User: The target is a transporter from Pseudomonadota, possibly just one domain of it: MSAPQPKNPLHGFTLQQILELLLAQNGGFAGLAKQVKLNCFTNDPSINSSLKFLRKTPWARTEIEQLFIRQRLYQKTDQT

The starting nanobody, numbered sequentially along its chain, is: EVQLVESGGGLVQAGGSLRLSCVASGIKLSGRVMAWYRQPPGNERDWVATILGDLELYADSVKGRFTVSRDNAKNTLYLQMNSLEPEDTATYYCWDTKSQIWGQGTLVTVSS

The two are predicted to dock like this:
Amino acid sequence: MSAPQPKNPLHGFTLQQILELLLAQNGGFAGLAKQVKLNCFTNDPSINSSLKFLRKTPWARTEIEQLFIRQRLYQKTDQT
Amino acid sequence: EVQLVESGGGLVQAGGSLRLSCVASGIKLSGRVMAWYRQPPGNERDWVATILGDLELYADSVKGRFTVSRDNAKNTLYLQMNSLEPEDTATYYCWDTKSQIWGQGTLVTVSS
């Protein structure tokens, strides 16, 4: 695990919220599957099935969290 | 059944303003991740804004000009568009993340 940033951009977000914000940014599962090659996004995808997979699969969860940060899906104004 | 109905589009001159509405039925908007997209003529849909509670996210092209908001009592999502430019011409769609449902869209035309 890399050193935490001075302000953790994942703070206050559940994994479900992270996934849902990514889906909203990328136009749903079809768009998200273009960004991240995970079977849970291509094989009959759903939010529930994707969450089950991500919760038990740390490397996949890390990829999703890193994409969330790269796409800046956290509040930047005031950061409160 | 989930339905999203957009309205408020129309013809406006550059520099003008419009407010779009998206009335939801079959779901409650409170606490959901909702988004606005737009599709310029002949192009793919582009993300515009996302709202989750007090969190508001905007595409760089609309920051400072557009504001997303919601009225939970009316179960309605809004997009306030200010300082409109011809490049903002598109069909605007609201989108519900959980159901993966799009609205039918409302056309916004910005003339120079």

Advisor: Every structure and binding effect discussed here is a computed prediction, not a measurement.

User: Binder T50 grazes target L21 and A24, and T97 rests on target E20 and L23. Would T50M with T97D be expected to raise or lower binding?

Advisor: Lower it sharply, most likely. No reliable pose emerges. Methionine may crowd the target helix, or aspartate may repel target E20.

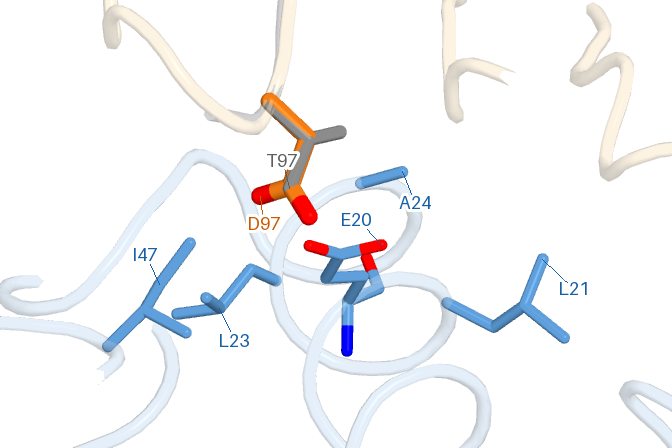
T97D, overlaid on the template's pose near target E20 and L23, with the old side chain gray, the new one orange and target residues blue. In every panel, a dashed line is a polar contact in that particular model; the discussion ignores those that don't recur across predictions.

User: Binder V33 contacts target E20 and L21, and L55 contacts target F13 and L21. Is a candidate with V33A and L55F expected to keep, gain or lose binding?

Advisor: It likely loses binding. A33 retains only target E20, while F55 meets target L21 and K76. Both give up a nonpolar contact, which may be the cost.

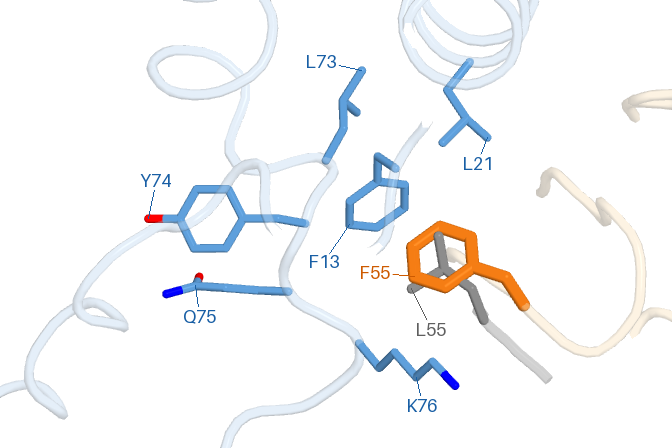
L55F near target F13, L21 and K76.

User: Binder A35 skims target A24, and L52 lies against target Q17 and L21. With A35R and L52G, would predicted binding remain the same?

Advisor: No, it is predicted to fall steeply, with no dependable pose. Arginine may not fit so near the helix, and glycine removes a packing side chain.

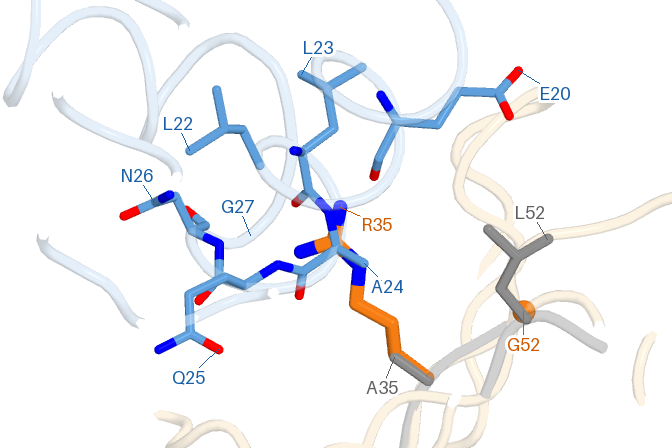
A35R and L52G, overlaid on the template's pose near target E20, A24 and Q25.

User: Binder D54 has no lasting contact, and E56 brushes target Q75. Suppose D54G and E56Y are introduced. What happens?

Advisor: Binding probably weakens. G54 stays free, and Y56 forms a backbone-to-backbone hydrogen bond with target D78. Binder L55 loses target L21, however, which may offset that gain.

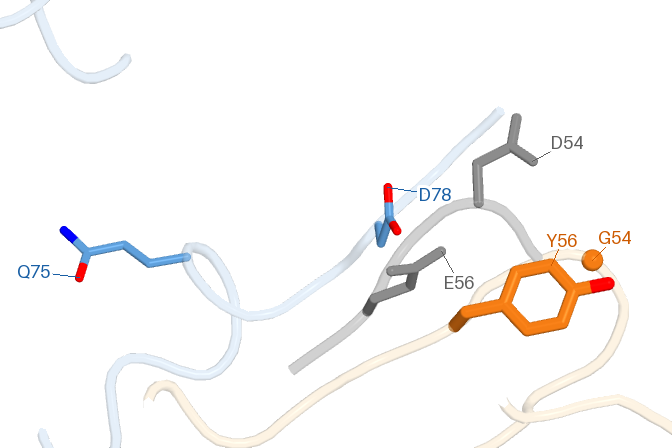
E56Y and D54G with target Q75 and D78.

User: Binder L52 touches target Q17 and L21, and L55 touches target F13 and L21. Would L52Y with L55K be expected to raise or lower binding?

Advisor: Neither; it likely stays about level, so the template stands. K55 disengages, but Y52 covers target F13 and L21, perhaps compensating with its ring.

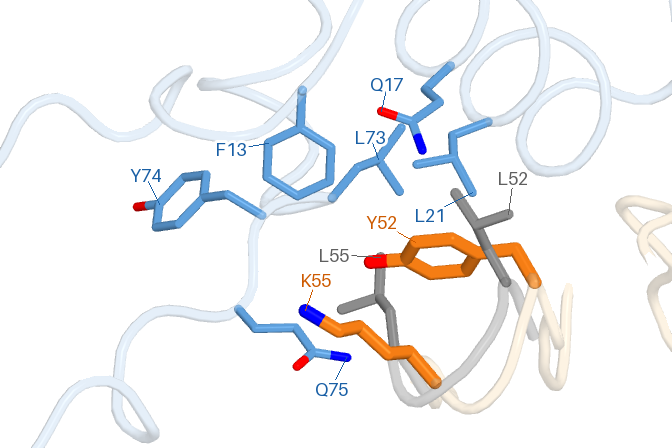
L52Y and L55K near target F13, Q17 and L21.

User: Binder E56 only grazes target Q75, as K98 does target I47. Is a candidate with E56R and K98P predicted to keep, gain or lose binding?

Advisor: It likely gains binding, and this candidate becomes the template. R56 still grazes target Q75, and P98 skims target E20 and I47. These faint contacts explain little, though proline might steady CDR3.

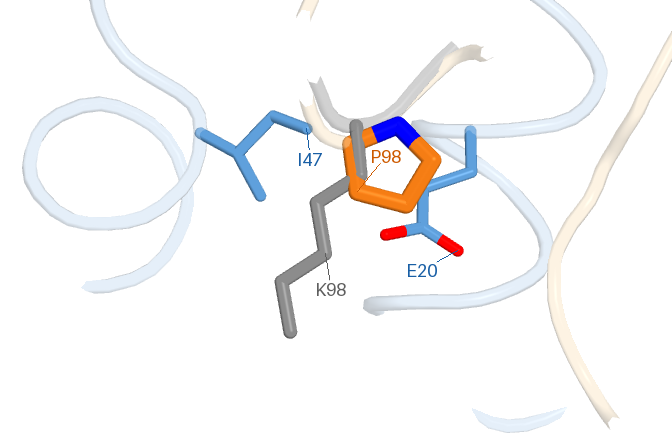
K98P near target E20 and I47.

User: Binder V33 sits on target E20 and L21, and L55 now meets target F13, L21 and Q75. With V33N and L55I, would modelled binding remain the same?

Advisor: No, it is expected to decrease. The pose shifts, N33 hydrogen-bonds to the backbone of target E20, and I55 merely brushes target Q17, L21 and T77. The bond seemingly cannot repay the lost packing.

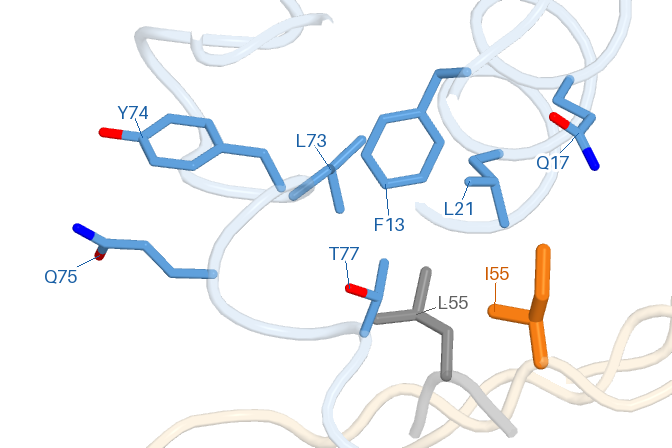
L55I near target F13, Q17, L21 and T77.

User: Binder V33 contacts target E20 and L21, while P98 skims target E20 and I47. What happens with V33I and P98I?

Advisor: Binding probably weakens greatly. I33 keeps valine's partners, and I98 grazes target I47. Binder L55 loses target L21 and Q75, which may contribute, but the contacts do not explain so large a drop.

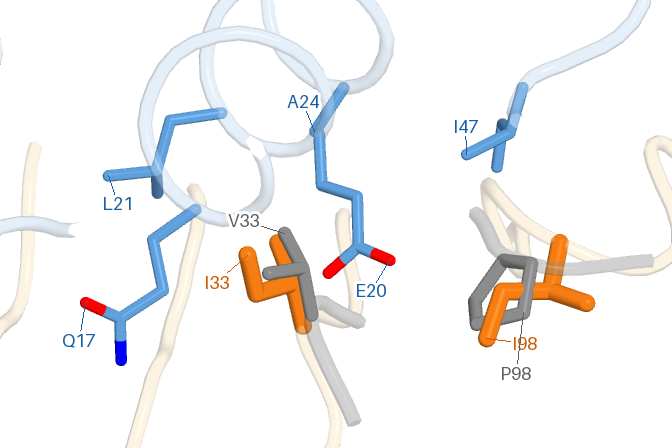
V33I and P98I near target E20, L21 and I47.

User: Binder R56 brushes target Q75, and L57 leans on target L73. Would R56N with L57G be predicted to raise or lower binding?

Advisor: Lower it, most likely. Both new residues only graze target L73. Binder W47 picks up that contact, but may not make up for the missing leucine or arginine.

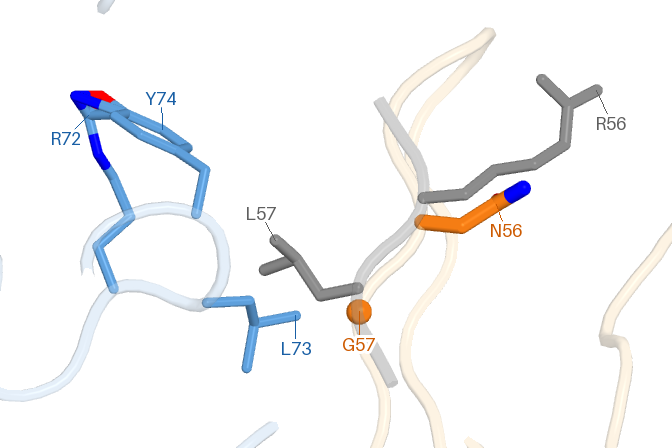
L57G and R56N near target R72, L73 and Y74.

User: Binder A35 just reaches target A24, and L52 rests on target Q17 and L21. Is a candidate with A35L and L52P expected to keep, gain or lose binding?

Advisor: It likely loses a great deal, and no convincing pose appears. Bulk at 35 may again cause crowding, or proline may distort CDR2.

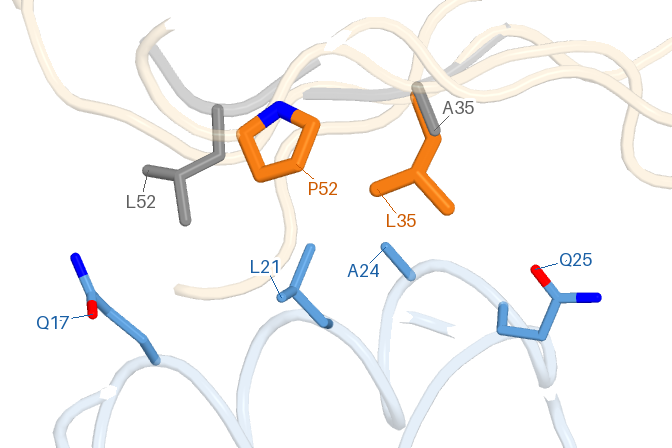
L52P and A35L, overlaid on the template's pose near target Q17, L21 and A24.

User: Binder V33 touches target E20 and L21, while D54 lacks a steady partner. With V33I and D54E, would computed binding remain the same?

Advisor: No, it is predicted to decrease. I33 keeps the same contacts and E54 stays free, but binder L55 loses target F13 and L21. Both V33I candidates loosen L55, suggesting that the extra bulk disturbs nearby packing.

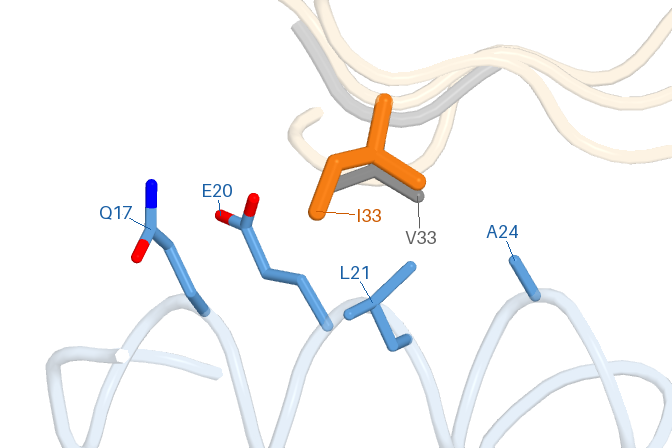
V33I near target E20, L21 and A24.

User: Binder T50 skims target L21 and A24, and L55 contacts target F13, L21 and Q75. Suppose T50Y and L55E are introduced. What follows?

Advisor: Binding probably weakens severely, with no trustworthy pose. Tyrosine may be too large here, and glutamate puts a charge beside a nonpolar patch.

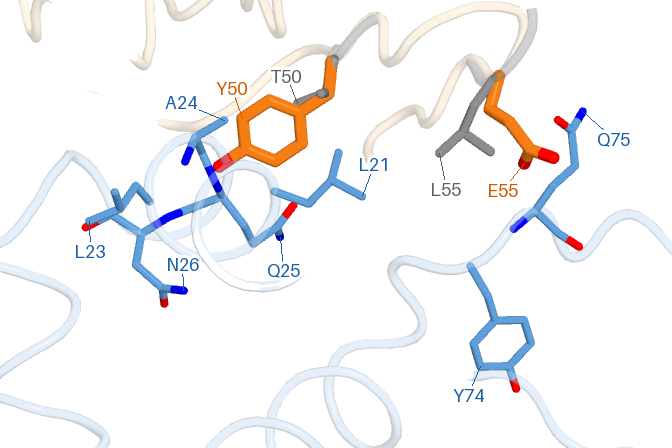
T50Y and L55E, overlaid on the template's pose near target L21, A24 and Q75.

User: Binder T97 lies against target E20 and L23, and Q100 against target F29. Would T97V with Q100F be expected to raise or lower binding?

Advisor: Raise it, most likely, and both mutations join the template. V97 contacts target E20 and A24, and F100 spans target L23, F29 and I47. Fuller nonpolar packing plausibly outweighs a lost hydrogen bond between binder Y37 and the backbone of target Q25.

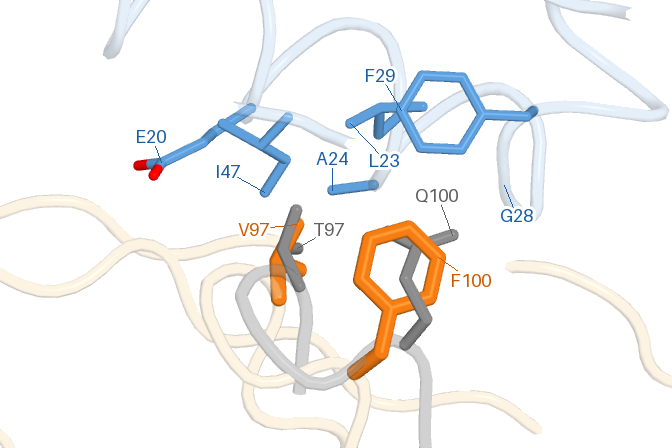
T97V and Q100F near target E20, L23, A24, F29 and I47.

User: Binder V33 meets target E20 and L21, and V97 meets target E20 and A24. Is a candidate with V33R and V97L predicted to keep, gain or lose binding?

Advisor: It likely loses heavily. The binder adopts a different pose, with L97 on target L21 and A24. R33 forms a salt bridge with target D78 and a hydrogen bond to the backbone of target Q75. The larger side chains may not fit the original arrangement.

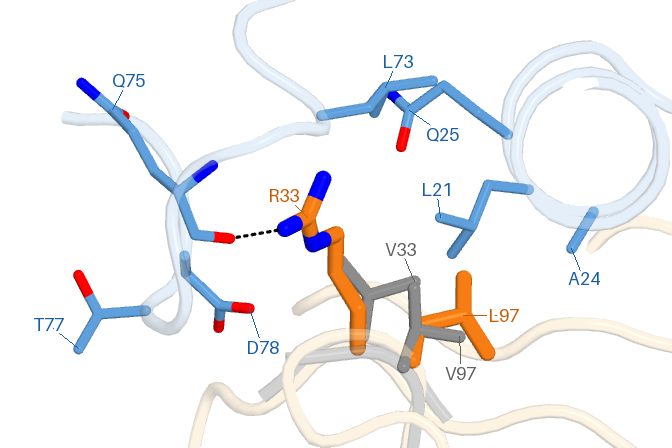
V33R and V97L near target L21, A24, Q75 and D78, with the old binder overlaid on the new pose.

User: Binder G53 has no stable contact, and F100 covers target L23, F29 and I47. With G53N and F100Q, would modelled binding remain the same?

Advisor: Yes, roughly, in the prediction, so the template stays. N53 is free, and Q100 only brushes the ring's former partners. Binder V97 gains target L23, possibly compensating.

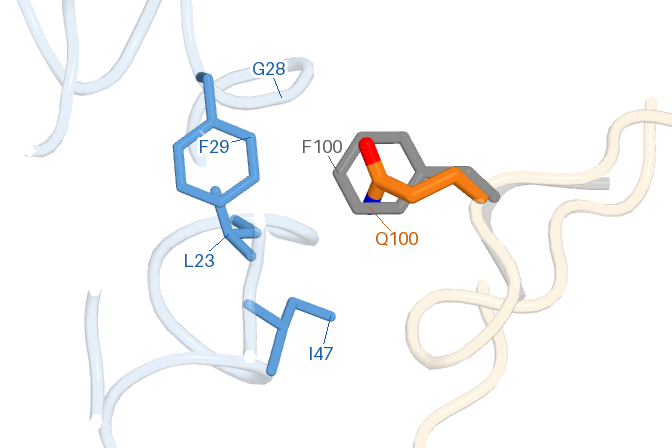
F100Q near target L23, F29 and I47.

User: Binder L52 now touches target F13, Q17 and L21, and L57 touches target L73. What happens with L52F and L57R?

Advisor: Binding likely improves, making this the template. F52 keeps leucine's partners, R57 hydrogen-bonds to the backbone of target Q71, and binder D54 gains a salt bridge with target K76. The broader ring and new polar links may both help, but neither mutation is tested alone.

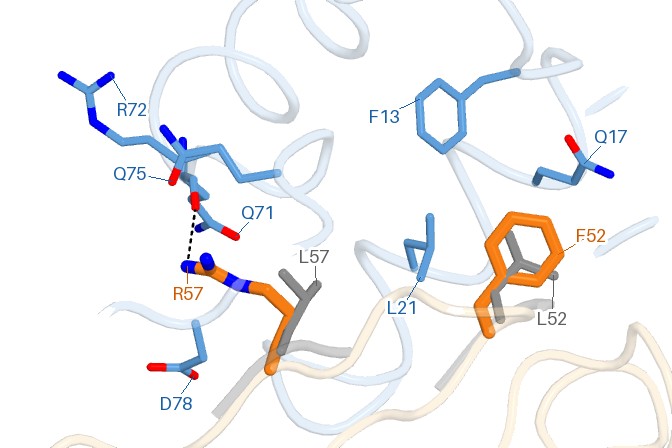
L57R and L52F near target F13, Q17, L21 and Q71.

User: Binder S30 makes no lasting contact, and F100 rests on target L23, F29 and I47. Would S30E with F100Q be expected to raise or lower binding?

Advisor: Neither, most likely, and the template is retained. E30 finds no partner, and Q100 holds only target I47. Binder V97 again reaches target L23, which may cushion the change.

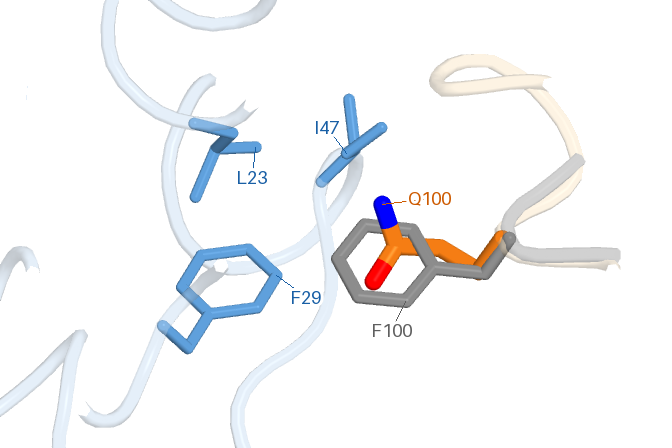
F100Q beside target L23, F29 and I47.

User: Binder V33 contacts target E20 and L21, and L55 now contacts target F13, Q75 and K76. Is a candidate with V33N and L55W expected to keep, gain or lose binding?

Advisor: It likely loses a lot. N33 bonds to the backbone of target E20, and W55 lies on target L21 and K76. Binder F52 loses target F13, and the salt bridge from binder D54 breaks, suggesting a disturbed CDR2.

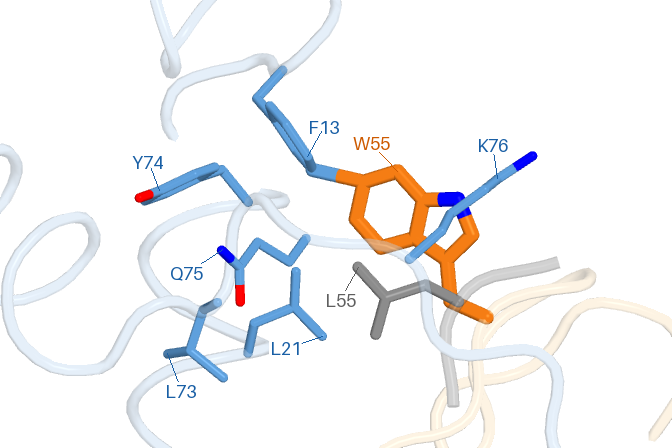
L55W near target F13, L21 and K76.

User: Binder R57 bonds to the backbone of target Q71, and F100 covers target L23, F29 and I47. With R57K and F100Q, would predicted binding remain the same?

Advisor: Yes, it is expected to stay similar, leaving the template unchanged. K57 bonds to the backbones of target R72 and Q75 and touches target L73 and D78, while Q100 makes only faint contacts. Either long, positive side chain seems to suit position 57.

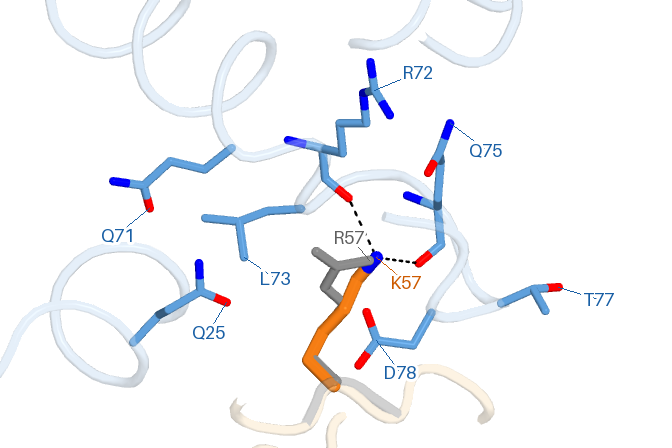
R57K near target Q71, R72, L73, Q75 and D78.

User: Which design is best overall?

Advisor: The template carrying L52F, E56R, L57R, T97V, K98P and Q100F is predicted to bind far better than the start, with a confidently modelled interface: EVQLVESGGGLVQAGGSLRLSCVASGIKLSGRVMAWYRQPPGNERDWVATIFGDLRRYADSVKGRFTVSRDNAKNTLYLQMNSLEPEDTATYYCWDVPSFIWGQGTLVTVSS

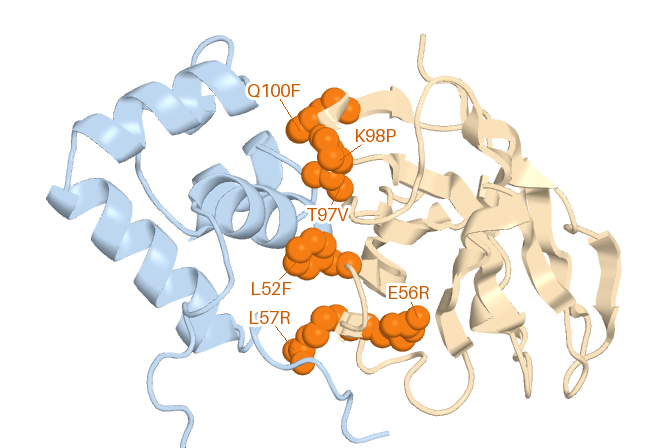
The whole final complex, with the target pale blue, the binder pale orange and side chains that differ from the start as orange spheres.

User: What does this target want from a binder?

Advisor: The predictions favor close nonpolar packing along the target helix from Q17 to Q25. Binder V33, W47, F52, W95 and V97 supply it, while binder Y37 hydrogen-bonds to the target backbone. Positions 37, 47 and 95 are never varied, so their preferences are unknown.

Compact valines are favored at binder 33 and 97, an aromatic ring at 52, and a long, positive side chain at 57 to reach backbone around target Q71 to Q75. Binder R56 and P98 are favored as a pair, and D54 adds a salt bridge to target K76. Binder position 100 appears to accept phenylalanine or glutamine. Leucine is the safest choice at 55, though lysine is tolerated alongside Y52.

The predictions argue against replacing binder V33, adding bulk at 35 or 50, putting glycine or proline at 52, or removing the side chain at 57. Because all mutations come in pairs, each single-position preference remains an inference.